# Nanobody variants against a DUF3006 domain-containing protein from Bacilli

A tryptophan in a β-strand marks the binding site on the target, a DUF3006 domain-containing protein from Bacilli. The starting nanobody (VHH) lays its CDR3 loop along this strand. All structures and binding outcomes described here are computational estimates, and none has been measured.

Target sequence: MKGVLDRFESQQKAVILIEEIQKEWVVPRSILPEGSSKNTWFTIEEQGDTFKIKGIDEKLTKEKAQSSAALLKKLRAKNTGSKFKRKSD

Starting nanobody: EVQLVESGGGLVQPGGSLRLSCTTSTSFFRRSTMGWYRQAPGKQRELVASINTRGRTNYADSMKGRFTISRDNARNTVFLEMNNLTTEDTAVYYCNALDFISGGMGFSYWGQGTQVTVSS

Predicted starting complex, target first:
């Protein structure tokens, strides 16, 4: 599956959006591949109850650079672990 | 479905106090690091305080000494006591749960937010 580095949260954590499961995955910065930055896309493999970053998807990162803001807006509007983007009922 | 419900926000005079509460009905609360964040208009969301499963707290430097985070595992509730409030504390306050899975990794969940307004 694919995930995108959305933001850094504190000095030690990063947030990856995984559209396929509609969740915010919080990881230590130390596990990010070298060269990771905001809007970097990763190939992610499921391993038991957690996930592993297999590497940077450089092709997808380049292709998504033009559309990354629109995709992030859609993910945040859905319940991807960020409810402050949803209207209260 | 994971829901975090904040309460206790409102209008308060400068120098006043408020207690925010955040309750969830899910069993993962006891394994989660709970936190309070805030976002003022035109600013980025910032950490206010967090509390881990063992009760160890972490505060942003600007909140140190004025705000206290605590948790009640029996009621699945986290609190933020806010004292000596100023107009600079005006923001939407969000509850956050970080549900640890393994290796310092987990999934993050957010409440809808509760408005705190400090004005005379």
């Amino acid at each position: 599956m694919k995930g995108v580095l959305d933001r850094f949260e504190s000095q030690q954590k990063a947030v990856i959006l995984i559209e396929e499961i509609q969740k915010e995955w919080v990881v230590p910065r130390s596990i990010l591949p070298e060269g990771s930055s905001k809007n970097t896309w990763f190939t992610i493999e499921e391993q038991g109850d957690t996930f592993k970053i297999k590497g940077i998807d450089e092709k997808l990162t380049k292709e998504k650079a033009q559309s990354s803001a629109a995709l992030l807006k859609k993910l945040r509007a859905k319940n991807t672990g960020s409810k402050f983007k949803r209207k209260s009922d | 479905e994971v829901q975090l419900v904040e309460s206790g926000g409102g209008l308060v005079q400068p120098g006043g106090s408020l207690r925010l509460s955040c309750t969830t009905s899910t069993s993962f609360f006891r394994r989660s690091t709970m936190g309070w964040y805030r976002q003022a208009p035109g600013k980025q969301r910032e950490l206010v305080a967090s509390i881990n499963t063992r009760g160890r707290t972490n505060y942003a430097d600007s909140m140190k000494g004025r705000f206290t985070i605590s948790r009640d595992n029996a009621r699945n509730t986290v609190f933020l006591e806010m004292n000596n409030l100023t107009t600079e504390d005006t923001a939407v306050y969000y509850c956050n749960a970080l549900d640890f899975i393994s290796g310092g990794m987990g999934f993050s969940y957010w409440g809808q937010g509760t408005q705190v307004t400090v004005s005379s």

Numbering is sequential along each chain and follows no antibody scheme. The tryptophan is target W25. Binder M105 and F107 both pack against it, while binder G106 and S108 form backbone hydrogen bonds with its neighbours, target V26 and E24. Binder L98 rests on target V26, and framework residue W110 hydrogen-bonds to target E24.

Every mutation is in the binder. Each variant is built on and compared with the incumbent, the best design so far.

## 1. R56S

R56S leaves predicted affinity about the same. Neither arginine nor serine at this CDR2 position makes a steady target contact. The pose shifts and binder E1 forms a salt bridge with target K83, without a net benefit. The starting design remains the incumbent.

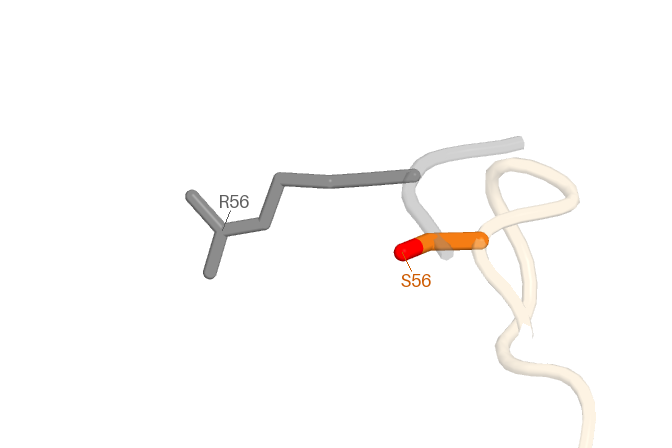
R56S, with no target residue near enough to draw; close-ups show old side chains in gray, new ones in orange and target residues in blue. Only one of the repeated predictions is pictured each time, with dashes for its possible hydrogen bonds; the text counts only contacts that most of the models share.

## 2. N52T/R56S/M105F

N52T/R56S/M105F is a poorer predicted binder and is not kept. It has no reliable pose, so its contacts are unknown. Of the replaced residues, only M105 in CDR3 holds the target, through W25 and V27. A rigid phenyl ring may fit there less well than flexible methionine, although a contribution from the CDR2 mutations cannot be excluded.

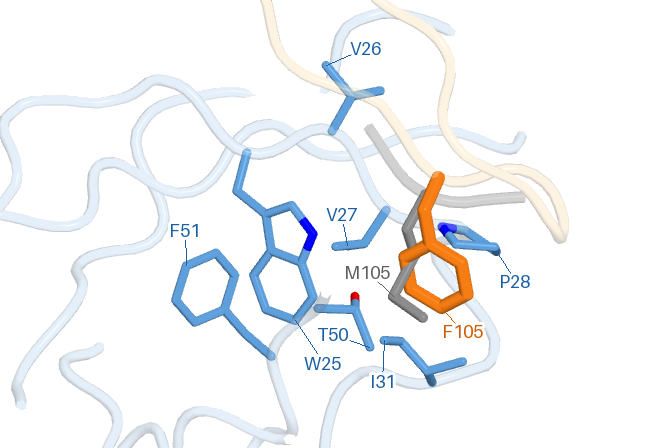
M105F beside target W25, V27, P28 and F51.

## 3. I101T/G106R/F107N

With I101T/G106R/F107N, predicted affinity falls sharply, and the CDR3 mutations are discarded. No dependable pose emerges. In the incumbent, I101 only grazes target D49 and T50, but G106 pairs with the target V26 backbone and F107 packs against target K23, W25 and F51. Arginine may crowd the paired strands, and small, polar asparagine probably cannot replace the ring.

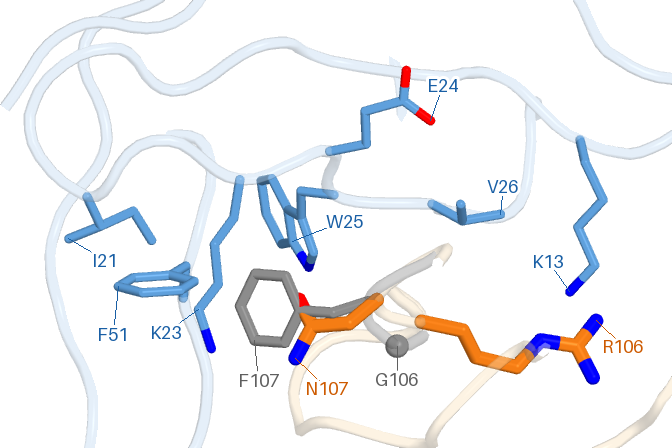
G106R and F107N superposed on the incumbent's pose, near target K23, W25, V26 and F51.

## 4. I101D/F107E/S108K

I101D/F107E/S108K is predicted to be severely damaging and is rejected. The model cannot place it with confidence. Glutamate at 107 would bring a charge against target W25 and F51, a plausible cost. Lysine at 108 could in principle keep the backbone bond to target E24, but the separate effects are unresolved.

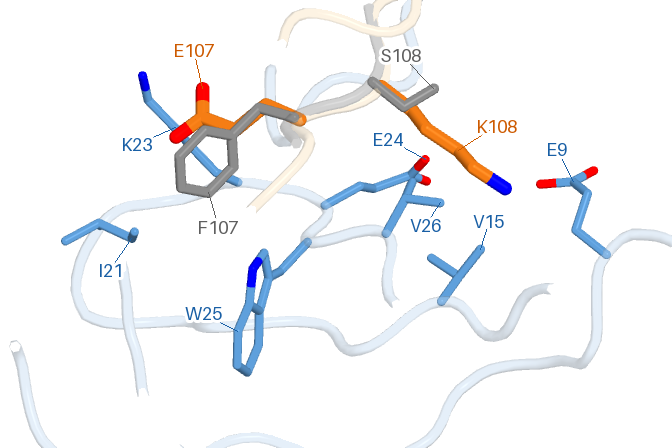
F107E and S108K superposed on the incumbent's pose, near target E9, K23, E24 and W25.

## 5. F28L/R31D/F100L

Predicted affinity falls with F28L/R31D/F100L, so the incumbent stands. The variant's pose is uncertain. None of the original residues, F28 and R31 in CDR1 or F100 in CDR3, touches the target steadily, so contacts do not explain the loss. An effect on loop shape is possible.

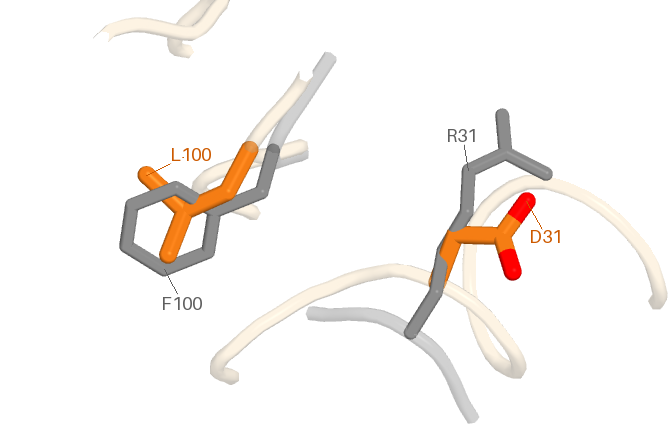
F100L and R31D, with no target residue near enough to draw.

## 6. I101Y/M105V/G106L

I101Y/M105V/G106L is a much poorer predicted binder and is set aside. It yields no trustworthy pose. Valine is shorter than methionine and may not reach target W25 and V27, while leucine adds bulk where G106 meets the backbone of target V26. Either could disturb the loop, as could the large ring at 101.

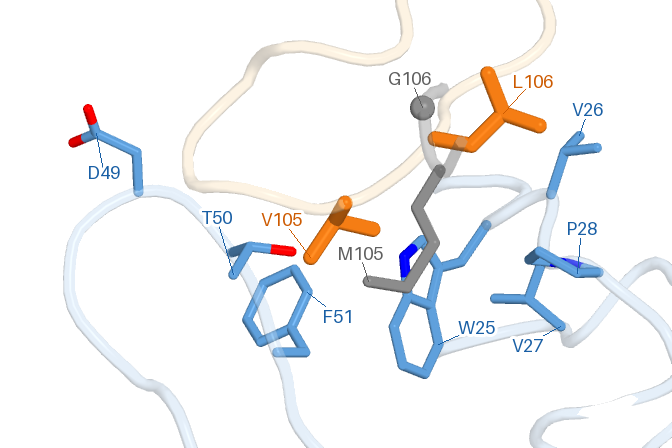
M105V and G106L superposed on the incumbent's pose, near target W25, V26, V27 and F51.

## 7. S102I/F107Y/S108D

S102I/F107Y/S108D is predicted to be very harmful and is not adopted. Its placement on the target is unresolved. Binder S102 only brushes target T50 in the incumbent. Tyrosine adds a hydroxyl to the closely packed ring at 107, and aspartate at 108 would lie near the acidic target residues E9 and E24. Crowding and repulsion are both plausible, but neither is isolated.

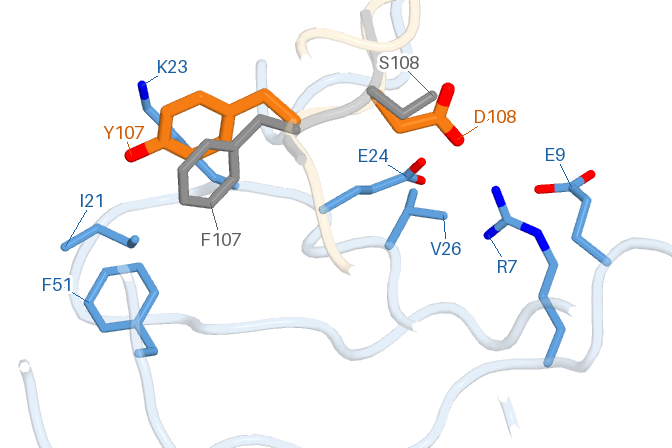
F107Y and S108D superposed on the incumbent's pose, near target E9, K23, E24 and F51.

## 8. F28I/I101V/S108Y

F28I/I101V/S108Y is a better predicted binder and becomes the incumbent. Y108 keeps serine's backbone bond to target E24, adds packing against target E9, E24 and V26, and hydrogen-bonds to E9. Neither I28 nor V101 makes a steady contact.

The pose also shifts. Binder R45 moves from target R7 to target R76, another like charge, and both R45 and binder W110 pack on R76. Binder G104 loses its backbone bond to target K13. The broad tyrosine ring is the likeliest source of the gain, though the mutations are not tested separately.

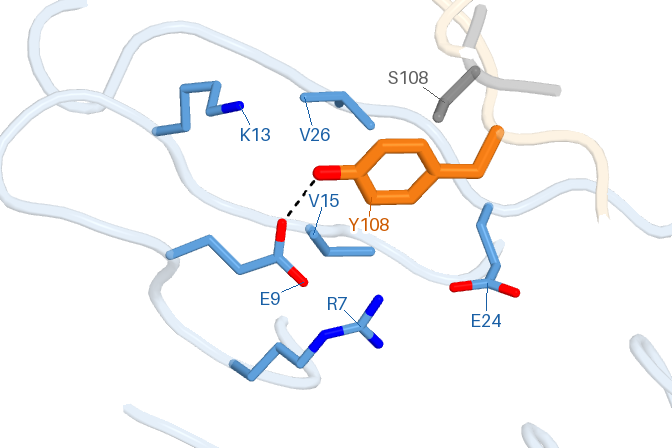
S108Y among target R7, E9, V15, E24 and V26.

## 9. G104W/G106M/Y109E

Predicted affinity falls steeply with G104W/G106M/Y109E, which is dropped. No credible pose is found. In the incumbent, G104 skims target V26 and P28, G106 pairs with V26, and Y109 hydrogen-bonds to target K23. Replacing both glycines adds bulk and restricts the backbone, which may prevent CDR3 from lying along the strand. Any attraction between the new glutamate and target K23 evidently does not compensate.

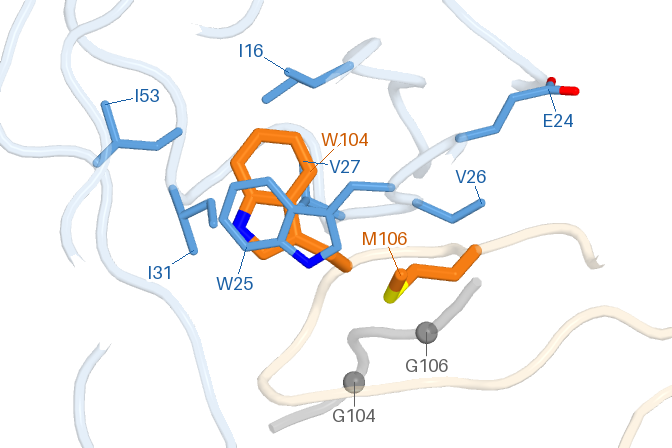
G104W and G106M superposed on the incumbent's pose, near target W25, V26 and V27.

## 10. F107M/Y108R/Y109I

F107M/Y108R/Y109I is predicted to be highly damaging, and the incumbent is retained. The pose is again unreliable. The mutations remove consecutive CDR3 rings: F107 from target W25 and F51, Y108 from target E9 and V26, and Y109 from target K23. Aliphatic and charged replacements probably cover these surfaces less well.

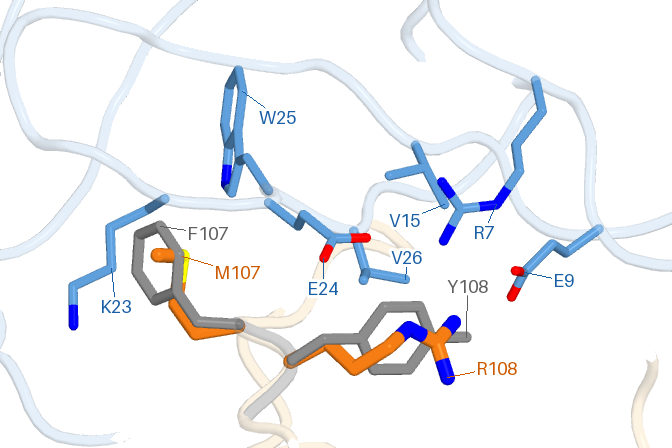
Y108R and F107M superposed on the incumbent's pose, near target E9, K23, W25 and V26.

## 11. T33D/R54G/F100Y

Predicted affinity rises with T33D/R54G/F100Y, and all three mutations carry forward. Position 33 in CDR1 and position 54 in CDR2 make no steady contact before or after. In CDR3, Y100 gains only a marginal touch on target K13. The contacts therefore offer little explanation, and no single mutation can be credited.

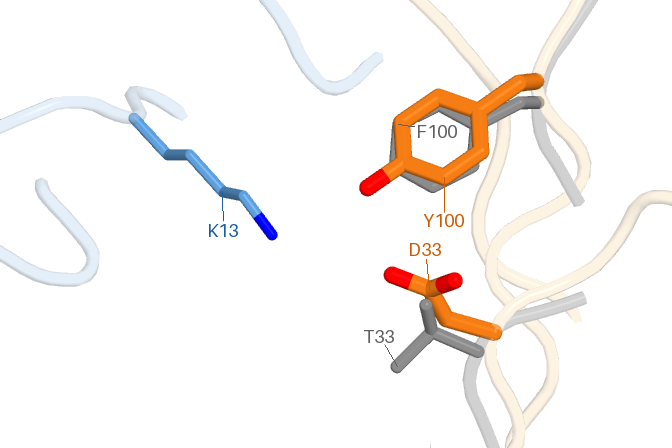
F100Y and T33D, with target K13.

## 12. Y108R

Y108R alone is predicted to be harmful, so tyrosine stays. Arginine preserves the backbone bond to target E24 and the packing on target V26, and it forms a salt bridge with target E9. However, it gives up the ring's packing on E9 and E24 and brings a positive charge close to target R7. This mixed-charge patch appears to favor a neutral ring over an ion pair.

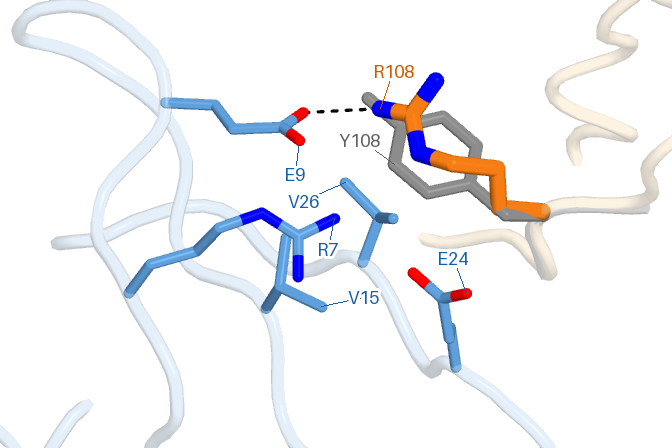
Y108R among target R7, E9, V15, E24 and V26.

## 13. M105P

M105P gives a poorer predicted binder and is not carried forward. Proline still packs on target W25 and V27 and also reaches target P28, but binder W110 loses contact with target R76. Proline's constrained backbone may alter how the loop sits, outweighing the added local packing.

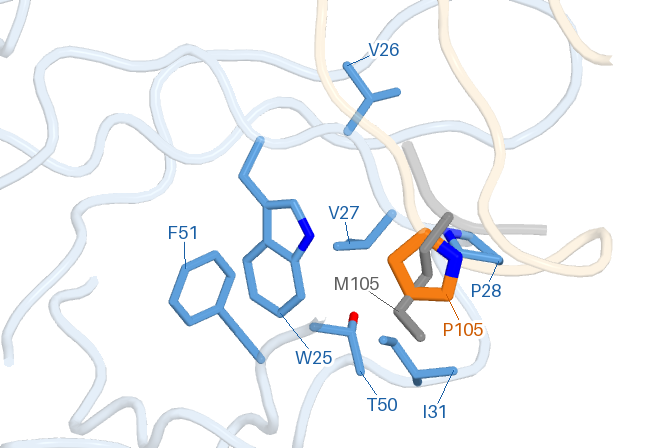
M105P beside target W25, V27 and P28.

## 14. D99Y

D99Y is predicted to be advantageous and joins the incumbent. Neither residue at this CDR3 position contacts the target steadily. Further along the loop, binder V101 now packs on target D49, and binder S102 hydrogen-bonds to D49 through both backbone and side chain. The benefit thus seems indirect: tyrosine may reposition the loop, or removing a negative charge may ease its approach to the aspartate.

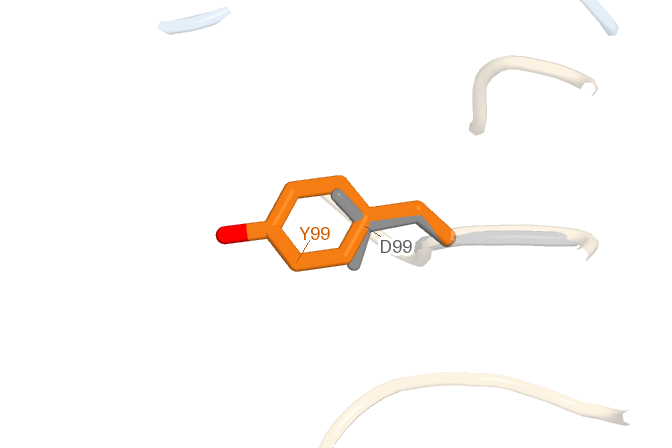
D99Y, with no target residue near enough to draw.

## 15. V101K

V101K lowers predicted affinity, and valine is retained. Although lysine could complement the charge of target D49, it makes only glancing contact where valine packs. The pose shifts, binder S102 loses its hydrogen bonds to D49, and binder M105 loses its packing on target T50. Compact valine probably holds this part of CDR3 in place better than a long, charged chain.

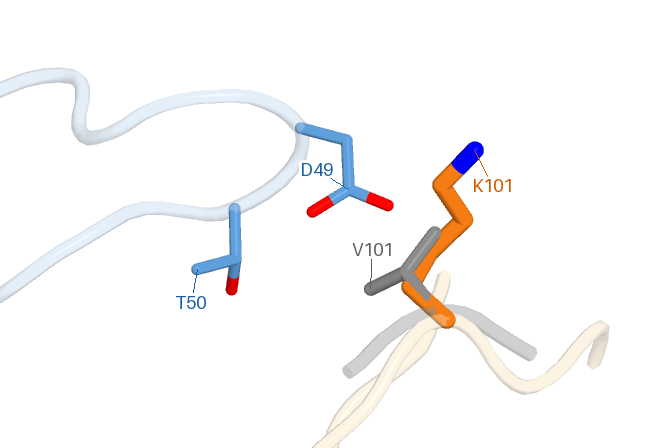
V101K beside target D49 and T50.

## 16. L98V

Predicted affinity falls markedly with L98V, which is rejected. Leucine packs on target V26, whereas valine, one carbon shorter, makes no steady contact. The losses spread along CDR3: V101 leaves target D49, S102 loses its backbone bond to D49, and M105 leaves target T50. Leucine's reach therefore appears to support the seating of the whole loop.

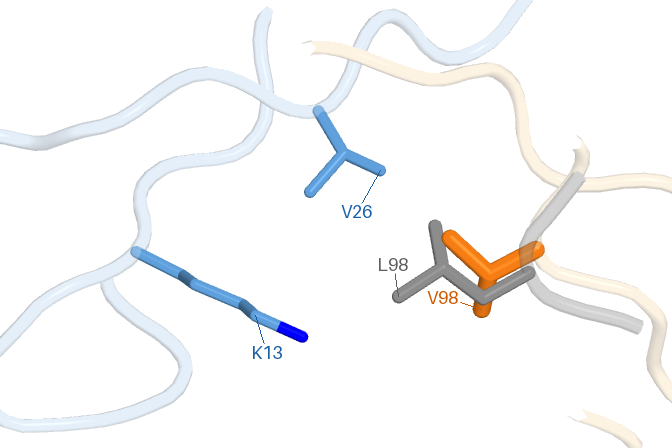
L98V near target K13 and V26.

## 17. Y108F

Y108F is predicted to be tolerated, with no clear gain, so the incumbent keeps tyrosine. Phenylalanine preserves the packing on target E9, V15, E24 and V26 and the backbone bond to E24. The hydroxyl's hydrogen bond to E9 disappears, while binder framework residue Y37 gains one to the same glutamate. The ring seems to matter more than the hydroxyl, although Y37 may mask the loss.

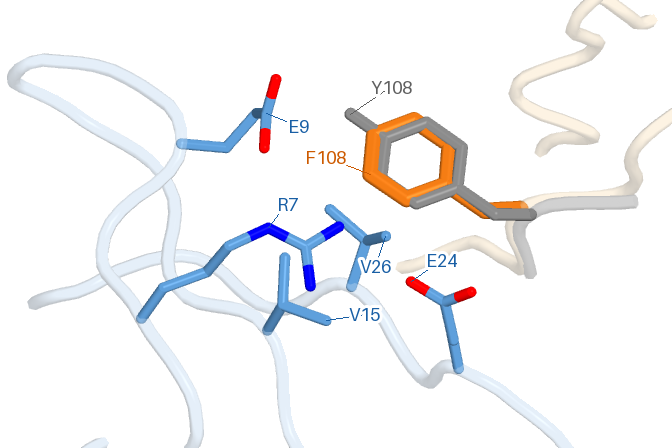
Y108F among target R7, E9, V15, E24 and V26.

## 18. V101I/S102N/G106R

V101I/S102N/G106R is a far poorer predicted binder and is discarded. It cannot be positioned reliably. The mutations alter both V101 and S102, which hold target D49, and put arginine where G106 pairs with target V26. Every variant that replaces G106 fares very badly, suggesting little room for a side chain, but each also carries other mutations.

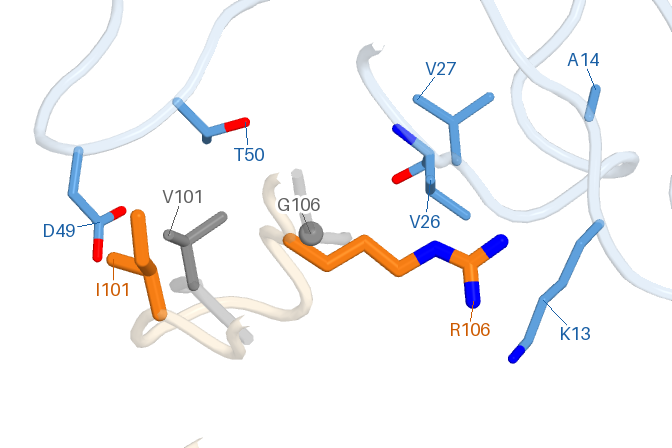
G106R and V101I superposed on the incumbent's pose, near target V26, V27, D49 and T50.

## The best design and what the target favors

The best design is variant 14, which carries F28I/T33D/R54G/D99Y/F100Y/I101V/S108Y. Its predicted affinity is far higher than that of the starting nanobody, and its interface is modelled with confidence.

Final nanobody: EVQLVESGGGLVQPGGSLRLSCTTSTSIFRRSDMGWYRQAPGKQRELVASINTGGRTNYADSMKGRFTISRDNARNTVFLEMNNLTTEDTAVYYCNALYYVSGGMGFYYWGQGTQVTVSS

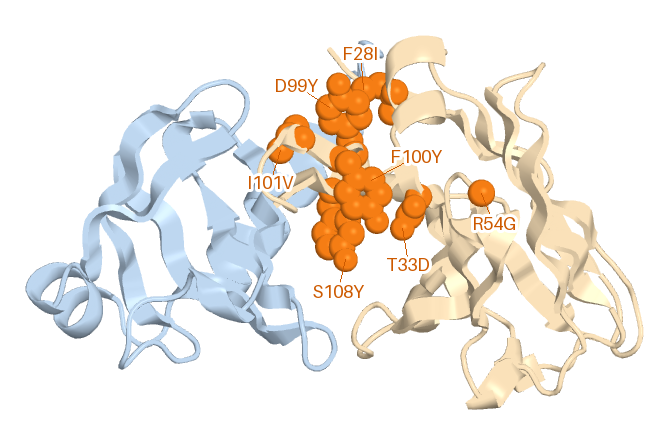
The final complex, with the target in pale blue, the binder in pale orange and side chains that differ from the start as orange spheres.

The predictions favor a CDR3 that pairs with target E24 and V26 through the backbone of binder positions 108 and 106, with nonpolar side chains covering the strand. Single mutations support leucine at 98 to reach target V26, methionine at 105 against target W25 and V27, and tyrosine or phenylalanine at 108 over target E9, V15, E24 and V26. Glycine at 106 and phenylalanine at 107, which packs on target K23, W25 and F51, also look worth preserving, though that evidence comes only from combined mutations.

At target D49, the favored arrangement is compact V101 beside hydrogen-bonding S102, helped indirectly by tyrosine at 99. Binder Y109 and W110 complete the interface with hydrogen bonds to target K23 and E24, and binder R45 and W110 pack on target R76.

The predictions argue against shortening L98, placing proline at 105, adding bulk at 106, or trading the packing at 101 or 108 for a positive charge, even where an acidic target residue lies within reach.